The target is a STAS/SEC14 domain-containing protein from Hymenobacteraceae.

Target sequence (residues unprefixed): MPKTELKKPNGDVFLIAERAPDNSYIHAQWIGIQTLDTVKQGGSLYIEMLEDQPCSRLLNNHKELIGPWDIAQDWIVQYWTPKVMELGLEYMGQVLASGIYGKMSFHQLHQHIGDKFQIKMFEEVAPALEWLLTVDSEKSHLTPTR

Starting antibody Fv (heavy chain H: and light chain L:, each numbered sequentially): VH: QVQLTESGPGLVAPSQSLSITCTVSGFSHTNKHGHWVRQPPGKGLEWLVVITVGGKTAYNSALKSRLSISKDNSKSQVFLKMNSLQTDDTAMYYCARGFLLSYWGQGTTLTVSS VL: DIELTQSPATLSVTPGDSVSLSCRASQSADWPLHWYQQKSHESPRLLIKYINTLMSGIPSRFSGSGSGTDFTLSINSVETEDFGMYFCQQGNGDPVTFGGGTKLEIK

Backbone model:
């Protein structure tokens, strides 16, 4: 499964997106300082990936994200969220940024999108992925889906 | 091995309507954005309209009153209708699919002439 | 609405030359810019997405750059298969805008 890297004009990678080989989730890894422009590019790439092949689970990884990105809140709420819901996003495992401003930006976003699909926040990648891969099994325990 | 095929009338008289069908084969997942784009002879590309995965539409503002788009996912088809044709509507009409116009048909020529 | 102005309208070169094609937006773009190639008697194909990301199978002699209102498609050492039309594009379905195109032709 090929990784797609998006780069700033100076060549720095700001997003790595990769679909799991079995299509069980997509991993979006955000790196460094983000701007409205980089968020729109990365968010659009994810929309493109969902259109190409539906996938209900997103590992949204901000572990290496630096600084605030709240300038992008309106675009995420108004454009990105309806689009990805239309395309079948159901579960988002959110790995929070290490820095306080990146964390605050996500908490602000969550206030607006937290009831749109299932979101759970984590400090580390491993527990986020574990939850993401098992969350539907807990709900289907009482009424199995095939 | 995705293949898009446009089919349309070829030649029409002024003031008549155009109906073009885009048929898609070879997609594993057929529900994608559908675009129509035209190209007058010797000129550039002009985007006309999109229908989204969810069925929402957006139109080229200059042509909005004359255009409509629809789709039938069960037949893997996207339809373009354009009313009140004039000679300057003569062009190659392309179907393009995807959020980023990633897949293109070979186009179908429309000539509007009396 | 965004207008995309491409220059030059025609660029005549010899194979082996390196060239740059310009796309200028009328205002700072709200959406990423993409590049399409259209060879004679063929449909357009997506060449570069998100300003600088080459589509699979596109040779590394192609590159994209730019930000704000000014964007560039560069071809390092043009090959005979590269002649044709090049279009820039912004918007992802509400609306989609193409530039007027640059014709790359043999000198």
């Amino acid at each position: 499964m090929p990784k797609t890297e998006l780069k700033k004009p100076n060549g720095d990678v700001f997003l790595i997106a990769e679909r799991a080989p079995d299509n069980s989730y997509i991993h979006a890894q955000w790196i460094g300082i983000q701007t409205l422009d980089t968020v729109k590019q990365g968010g659009s790439l994810y929309i493109e990936m969902l259109e190409d092949q539906p996938c209900s689970r997103l590992l949204n990884n901000h572990k290496e994200l630096i600084g605030p990105w709240d300038i992008a809140q309106d675009w995420i709420v108004q454009y990105w969220t309806p689009k990805v819901m239309e395309l079948g996003l159901e579960y988002m495992g959110q790995v929070l940024a290490s820095g306080i401003y990146g964390k605050m930006s996500f908490h602000q976003l969550h206030q607006h999108i937290g009831d749109k699909f299932q979101i759970k926040m984590f400090e580390e990648v491993a527990p986020a992925l574990e939850w993401l891969l098992t969350v539907d099994s807990e709900k289907s325990h009482l009424t199995p889906t095939r | 091995q995705v293949q898009l095929t446009e089919s349309g009338p070829g030649l029409v008289a002024p003031s008549q309507s155009l109906s073009i069908t885009c048929t898609v084969s070879g997609f594993s997942h057929t529900n994608k954005h559908g675009h129509w784009v035209r190209q007058p002879p010797g000129k550039g590309l002009e985007w006309l309209v999109v229908i989204t995965v969810g069925g929402k539409t957006a139109y080229n503002s200059a042509l909005k009153s004359r255009l409509s788009i629809s789709k039938d996912n069960s037949k893997s088809q996207v339809f373009l209708k354009m009313n009140s044709l004039q000679t300057d509507d003569t062009a190659m009409y392309y179907c393009a699919r995807g959020f980023l116009l990633s897949y293109w048909g070979q186009g179908t020529t429309l000539t509007v002439s009396s | 609405d965004i207008e995309l102005t491409q220059s030059p309208a025609t660029l005549s070169v010899t194979p082996g030359d390196s060239v740059s094609l310009s796309c200028r937006a009328s205002q700072s773009a709200d959406w990423p810019l993409h590049w399409y190639q259209q060879k004679s008697h063929e449909s357009p194909r997506l060449l570069i997405k998100y300003i600088n990301t080459l589509m699979s199978g596109i040779p590394s002699r192609f590159s994209g750059s730019g930000s704000g209102t000014d964007f560039t498609l560069s071809i390092n050492s043009v090959e005979t298969e590269d002649f044709g039309m090049y279009f820039c594009q912004q918007g992802n379905g509400d609306p989609v805008t193409f530039g007027g195109g640059t014709k790359l032709e043999i000198k």

All structures and binding outcomes here are model outputs, not measurements.

## Mutant 1: H:F99Y + L:G91Q

H:F99 in CDR-H3 rests against S44, I47 and K83, and its backbone hydrogen-bonds to E51. L:G91 in CDR-L3 has no consistent target contact.

The predicted effect on binding is strongly detrimental, so the starting design remains the parent sequence. No reliable complex emerges. Glutamine may crowd a space that suits glycine, but this mutant alone cannot assign blame.

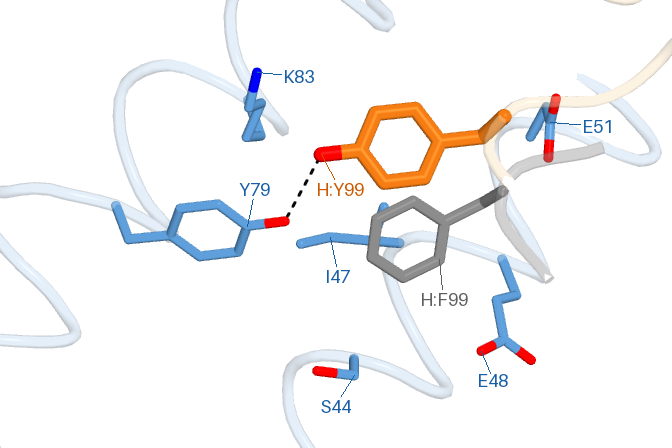
H:F99Y near S44, I47, E51 and K83, with the old side chain gray, the new one orange and target residues blue. Only one of the repeated predictions is pictured each time, with dashes for its possible hydrogen bonds; only those that persist from model to model count as bonds in the text.

## Mutant 2: H:F99Y + L:A29G

The same change at H:F99, beside S44, I47 and K83, now comes with one at L:A29, a CDR-L1 residue without lasting target contacts.

Here's the takeaway: predicted binding improves, and both changes carry forward. H:Y99 gives up the K83 contact but hydrogen-bonds to Y79, while the L:G29 backbone bonds to K40. The added hydroxyl, a more flexible loop, or both could help. Since tyrosine is tolerated here, L:G91Q becomes the likelier culprit in mutant 1.

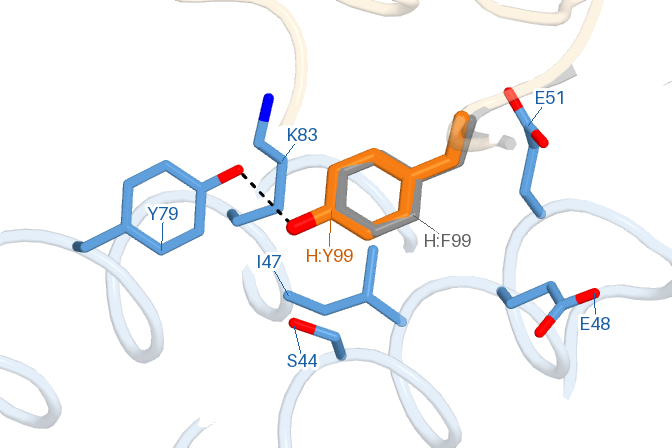
H:F99Y with target residues S44, I47, E51 and Y79.

## Mutant 3: H:H33Q + L:Y50S

H:H33 in CDR-H1 hydrogen-bonds to E51 and K83. L:Y50 in CDR-L2 lies against the target's L6, Q41, S44 and L45, bonding to E48 and the backbone of S44 and L45.

The model places this pair far below the parent sequence and finds no convincing bound arrangement. Serine cannot span the surface that tyrosine covers, and glutamine may not reproduce histidine's bonding geometry. Either loss could be responsible.

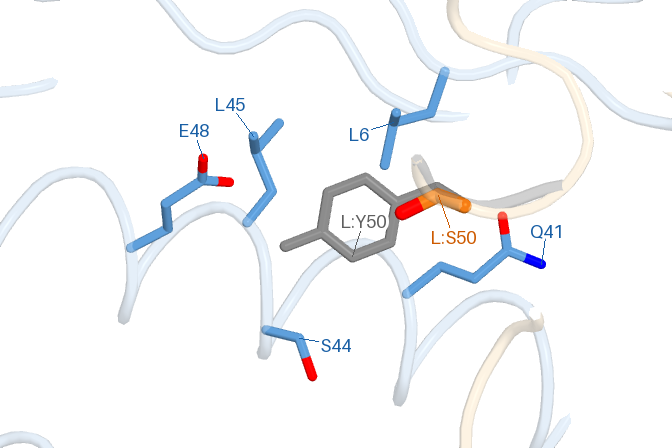
L:Y50S overlaid on the parent pose, near Q41, S44, L45 and E48.

## Mutant 4: H:Y99R + L:K49R

H:Y99 contacts S44 and I47 and bonds to E51 and Y79. The framework residue L:K49 forms a salt bridge with E48.

Binding after these changes is predicted to be much worse than the parent's. The pose is too uncertain to read contacts from. L:K49R preserves the charge, so the stronger suspect is H:Y99R, which replaces a ring beside hydrophobic I47 with a flexible, charged chain.

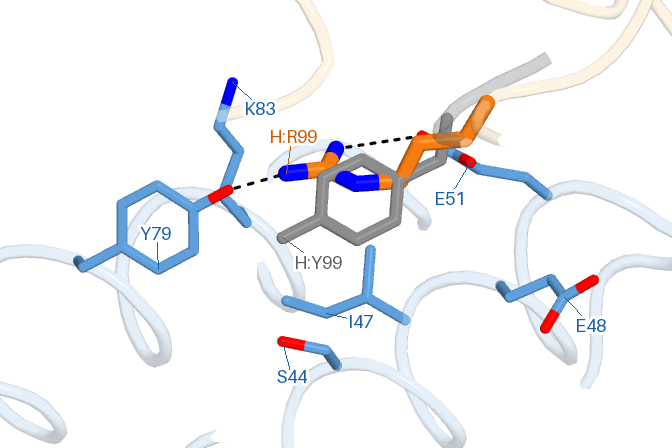
H:Y99R with target residues S44, I47, E48 and Y79.

## Mutant 5: H:T52H + H:Y99A

H:T52 in CDR-H2 hydrogen-bonds to E86, while H:Y99 covers S44 and I47 and reaches Y79.

The computed effect is highly unfavorable. H:H52 only grazes K83 and E86, and H:A99 touches just E51. The backbone bonds from H:H33 to E51 and H:G54 to E86 disappear, as does the H:V53 contact with L87. L:W31 and L:P32 pick up I47 and S44, apparently without compensating. Removing the ring, disturbing CDR-H2, or both seem to loosen the heavy chain's hold.

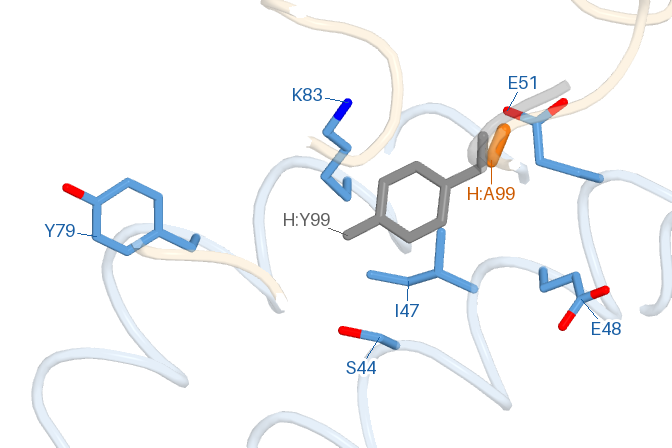
H:Y99A with target residues S44, I47, E51 and Y79.

## Mutant 6: H:T52Y + L:I51V

H:T52 bonds to E86, and L:I51 in CDR-L2 only brushes D37 and Q41.

The takeaway is that modelled binding holds about steady, and the parent sequence stays. H:Y52 loses the E86 bond, and L:V51 remains marginal. H:Y99 switches its hydrogen bond from Y79 to S44, L:D30 gains bonds to W75 and Y79, and L:Y50 leaves the target's L6. The threonine's bond looks dispensable, which points toward the missing ring as mutant 5's larger problem.

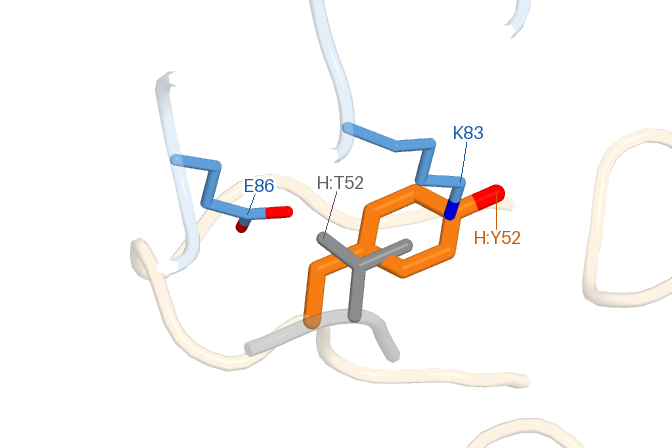
H:T52Y with target residues K83 and E86.

## Mutant 7: H:G54L + L:Y50Q

H:G54 in CDR-H2 bonds to E86 through its backbone. L:Y50 lies along the target helix from Q41 to E48.

The prediction puts this mutant far below the parent sequence. H:L54 keeps its bond and adds packing against E86. L:Q50 still reaches Q41, S44 and E48 but loses the target's L6 and L45. H:Y99 also loses S44 and Y79, and L:N52 loses K7. Glutamine probably replaces tyrosine's polar function without its broad packing face, though the leucine may contribute.

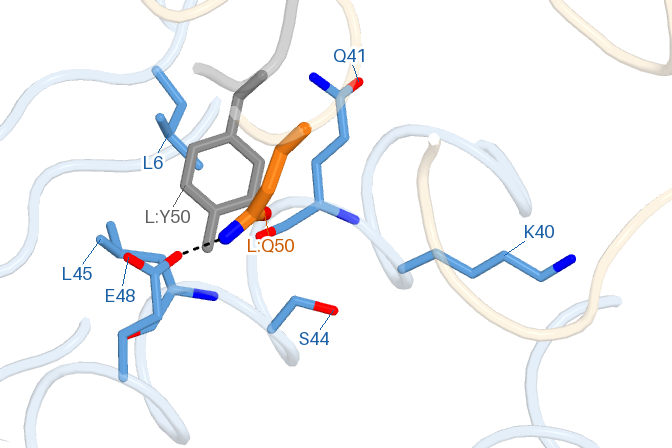
L:Y50Q with target residues L6, Q41, S44, L45 and E48.

## Mutant 8: H:G98L + H:Y99F

H:G98 in CDR-H3 lightly touches E51, and neighboring H:Y99 hydrogen-bonds to Y79.

Binding is expected to be far worse than the parent's, and no dependable pose is found. Phenylalanine cannot make the hydroxyl bond, but it sat in the starting interface. That suggests the leucine does most of the damage, perhaps by distorting the loop.

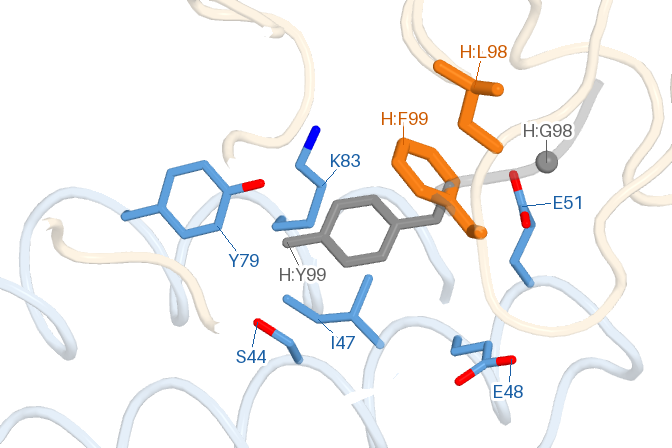
H:G98L + H:Y99F overlaid on the parent pose, near I47, E51 and Y79.

## Mutant 9: L:P95V

L:P95 in CDR-L3 makes no persistent contact with the target.

The predicted effect of this single change is favorable, and it joins the parent sequence. Valine makes no persistent contact either, so the contacts don't explain the gain. Releasing proline's backbone constraint might let the loop settle differently.

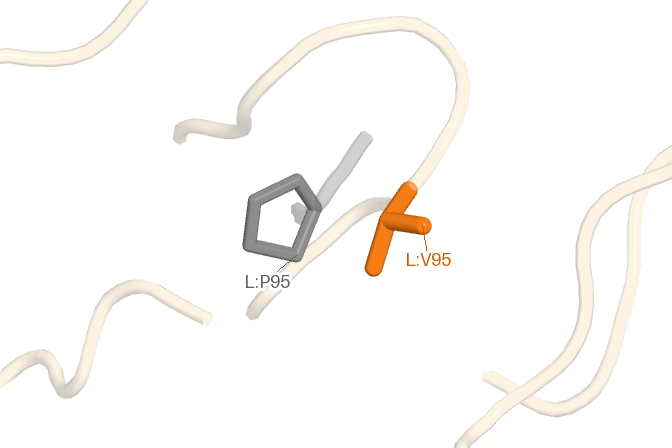
L:P95V, with no target residue close enough to draw.

## Mutant 10: L:G93E

L:G93 in CDR-L3 just skims Y79.

The takeaway here is that computed binding stays roughly unchanged, and the change is not kept. L:E93 does form a salt bridge with K83. The cost of desolvating and ordering the charged side chains may cancel its benefit.

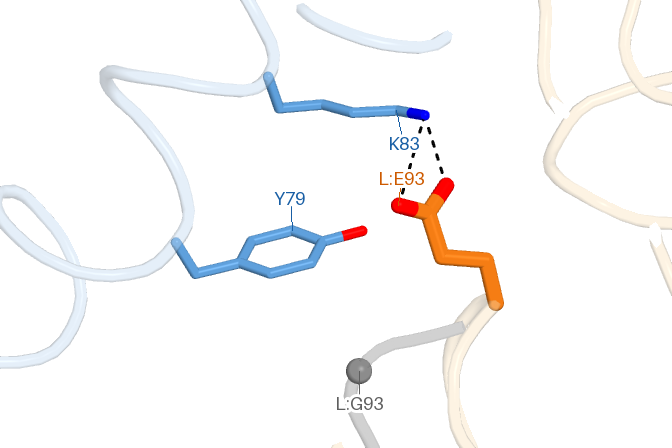
L:G93E near Y79 and K83, with the parent overlaid on the mutant's pose.

## Mutant 11: H:H29Y + L:N52Y

H:H29 in CDR-H1 leans on P54, and L:N52 in CDR-L2 hydrogen-bonds to the K7 backbone.

The model ranks the pair about level with the parent sequence, which is retained. H:Y29 has no stable contact, while L:Y52 trades its bond for packing against P9 and Q41. H:K32 loses a bond to E51, and H:Y99 loses a contact with E48. Gains and losses may balance, or these peripheral positions may matter little.

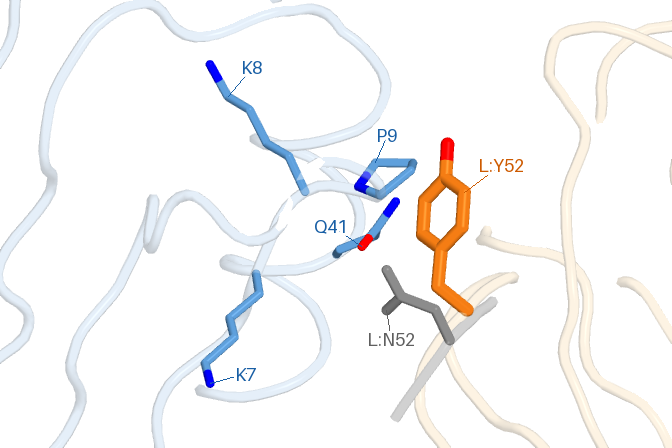
L:N52Y with target residues K7, K8, P9 and Q41.

## Mutant 12: H:Y99W + L:D30T

In the current parent, H:Y99 touches S44, I47 and E48 and bonds to E51 and Y79. L:D30 in CDR-L1 sits against Y79, with a backbone bond to W75.

Predicted binding is better than the parent's, and both changes carry forward. H:W99 retains I47, E48 and E51, drops S44 and Y79, and adds packing against K83. L:T30 keeps the aspartate's contacts, and L:W31 gains I47. The larger ring plausibly fills the space between I47 and K83 better, though the threonine could share the credit.

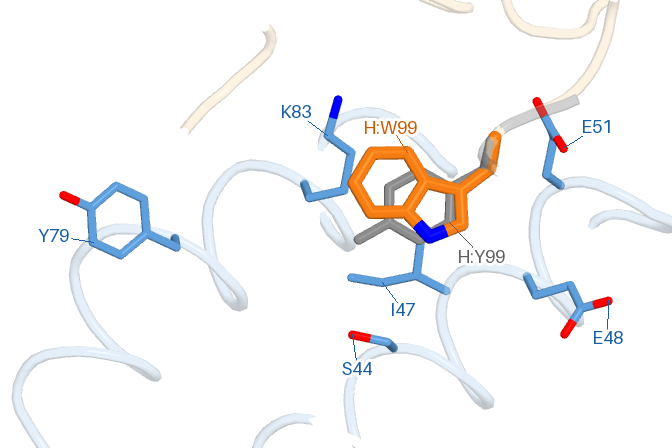
H:Y99W with target residues I47, E48, E51 and K83.

## Mutant 13: H:G54L + L:Y50W

H:G54 makes its backbone bond to E86. L:Y50 covers Q41, S44 and L45 and hydrogen-bonds to Q41, S44 and E48.

The modelled effect is severely detrimental. H:L54 again bonds to and presses against E86. L:W50 contacts S44, L45 and E48 but keeps only the bond to Q41, while H:H29 loses P54 and L:N52 loses K7. A ring without tyrosine's hydroxyl may be insufficient. However, H:G54L also appears in mutant 7 and could be hurting both.

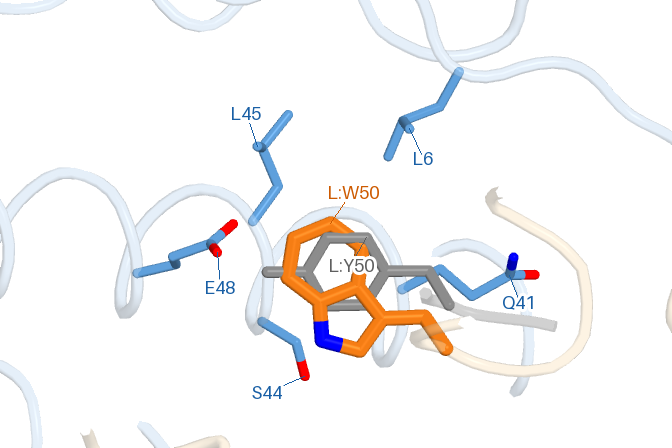
L:Y50W with target residues Q41, S44, L45 and E48.

## Mutant 14: L:Y50K

This time only L:Y50 changes, with its packing along Q41, S44 and L45 and its bond to E48.

The takeaway is that predicted binding deteriorates sharply, with no trustworthy pose. Lysine could in principle pair with E48, but charge apparently cannot replace a flat ring tipped with a hydroxyl. The parent sequence stands.

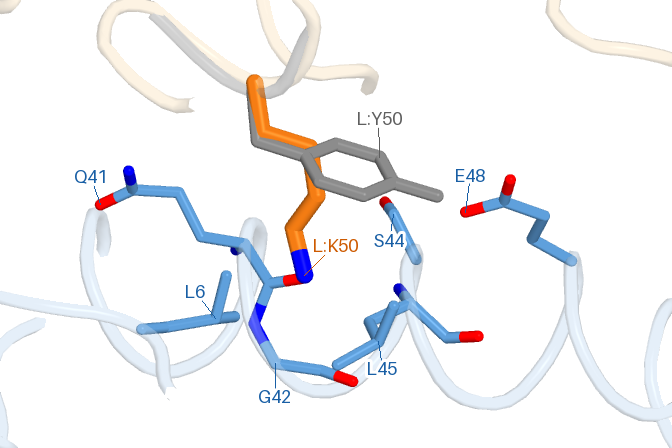
L:Y50K overlaid on the parent pose, near Q41, S44, L45 and E48.

## What the predictions favor

The best design is mutant 12, which carries H:F99W + L:A29G + L:D30T + L:P95V and is predicted to bind far better than the start, with a confidently modelled interface.

Final sequence: VH: QVQLTESGPGLVAPSQSLSITCTVSGFSHTNKHGHWVRQPPGKGLEWLVVITVGGKTAYNSALKSRLSISKDNSKSQVFLKMNSLQTDDTAMYYCARGWLLSYWGQGTTLTVSS VL: DIELTQSPATLSVTPGDSVSLSCRASQSGTWPLHWYQQKSHESPRLLIKYINTLMSGIPSRFSGSGSGTDFTLSINSVETEDFGMYFCQQGNGDVVTFGGGTKLEIK

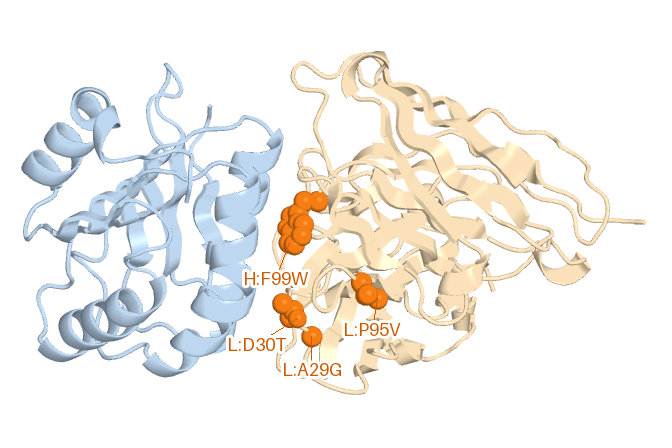
The final complex, with the target pale blue, the binder pale orange and side chains that differ from the start as orange spheres.

The predictions favor two aromatic anchors. At L:50 they prefer tyrosine, which both packs along Q41, S44 and L45 and hydrogen-bonds to E48. At H:99 they prefer a large ring against I47, with tryptophan also reaching K83.

Around these, the best model keeps complementary polar groups: H:H33 with E51 and K83, H:K32 with D52, L:K49 with E48, and L:D94 with K83. L:W31 covers I47, W75 and Y79. None of these supporting residues is tested alone. Valine is favored over proline at L:95, despite having no steady target contact.

The predictions argue against replacing L:Y50 and, less directly, against small or charged residues at H:99 and bulky replacements for H:G54, H:G98 or L:G91, all seen only in paired changes. Extra contacts at the rim, even a salt bridge, bring no clear predicted gain.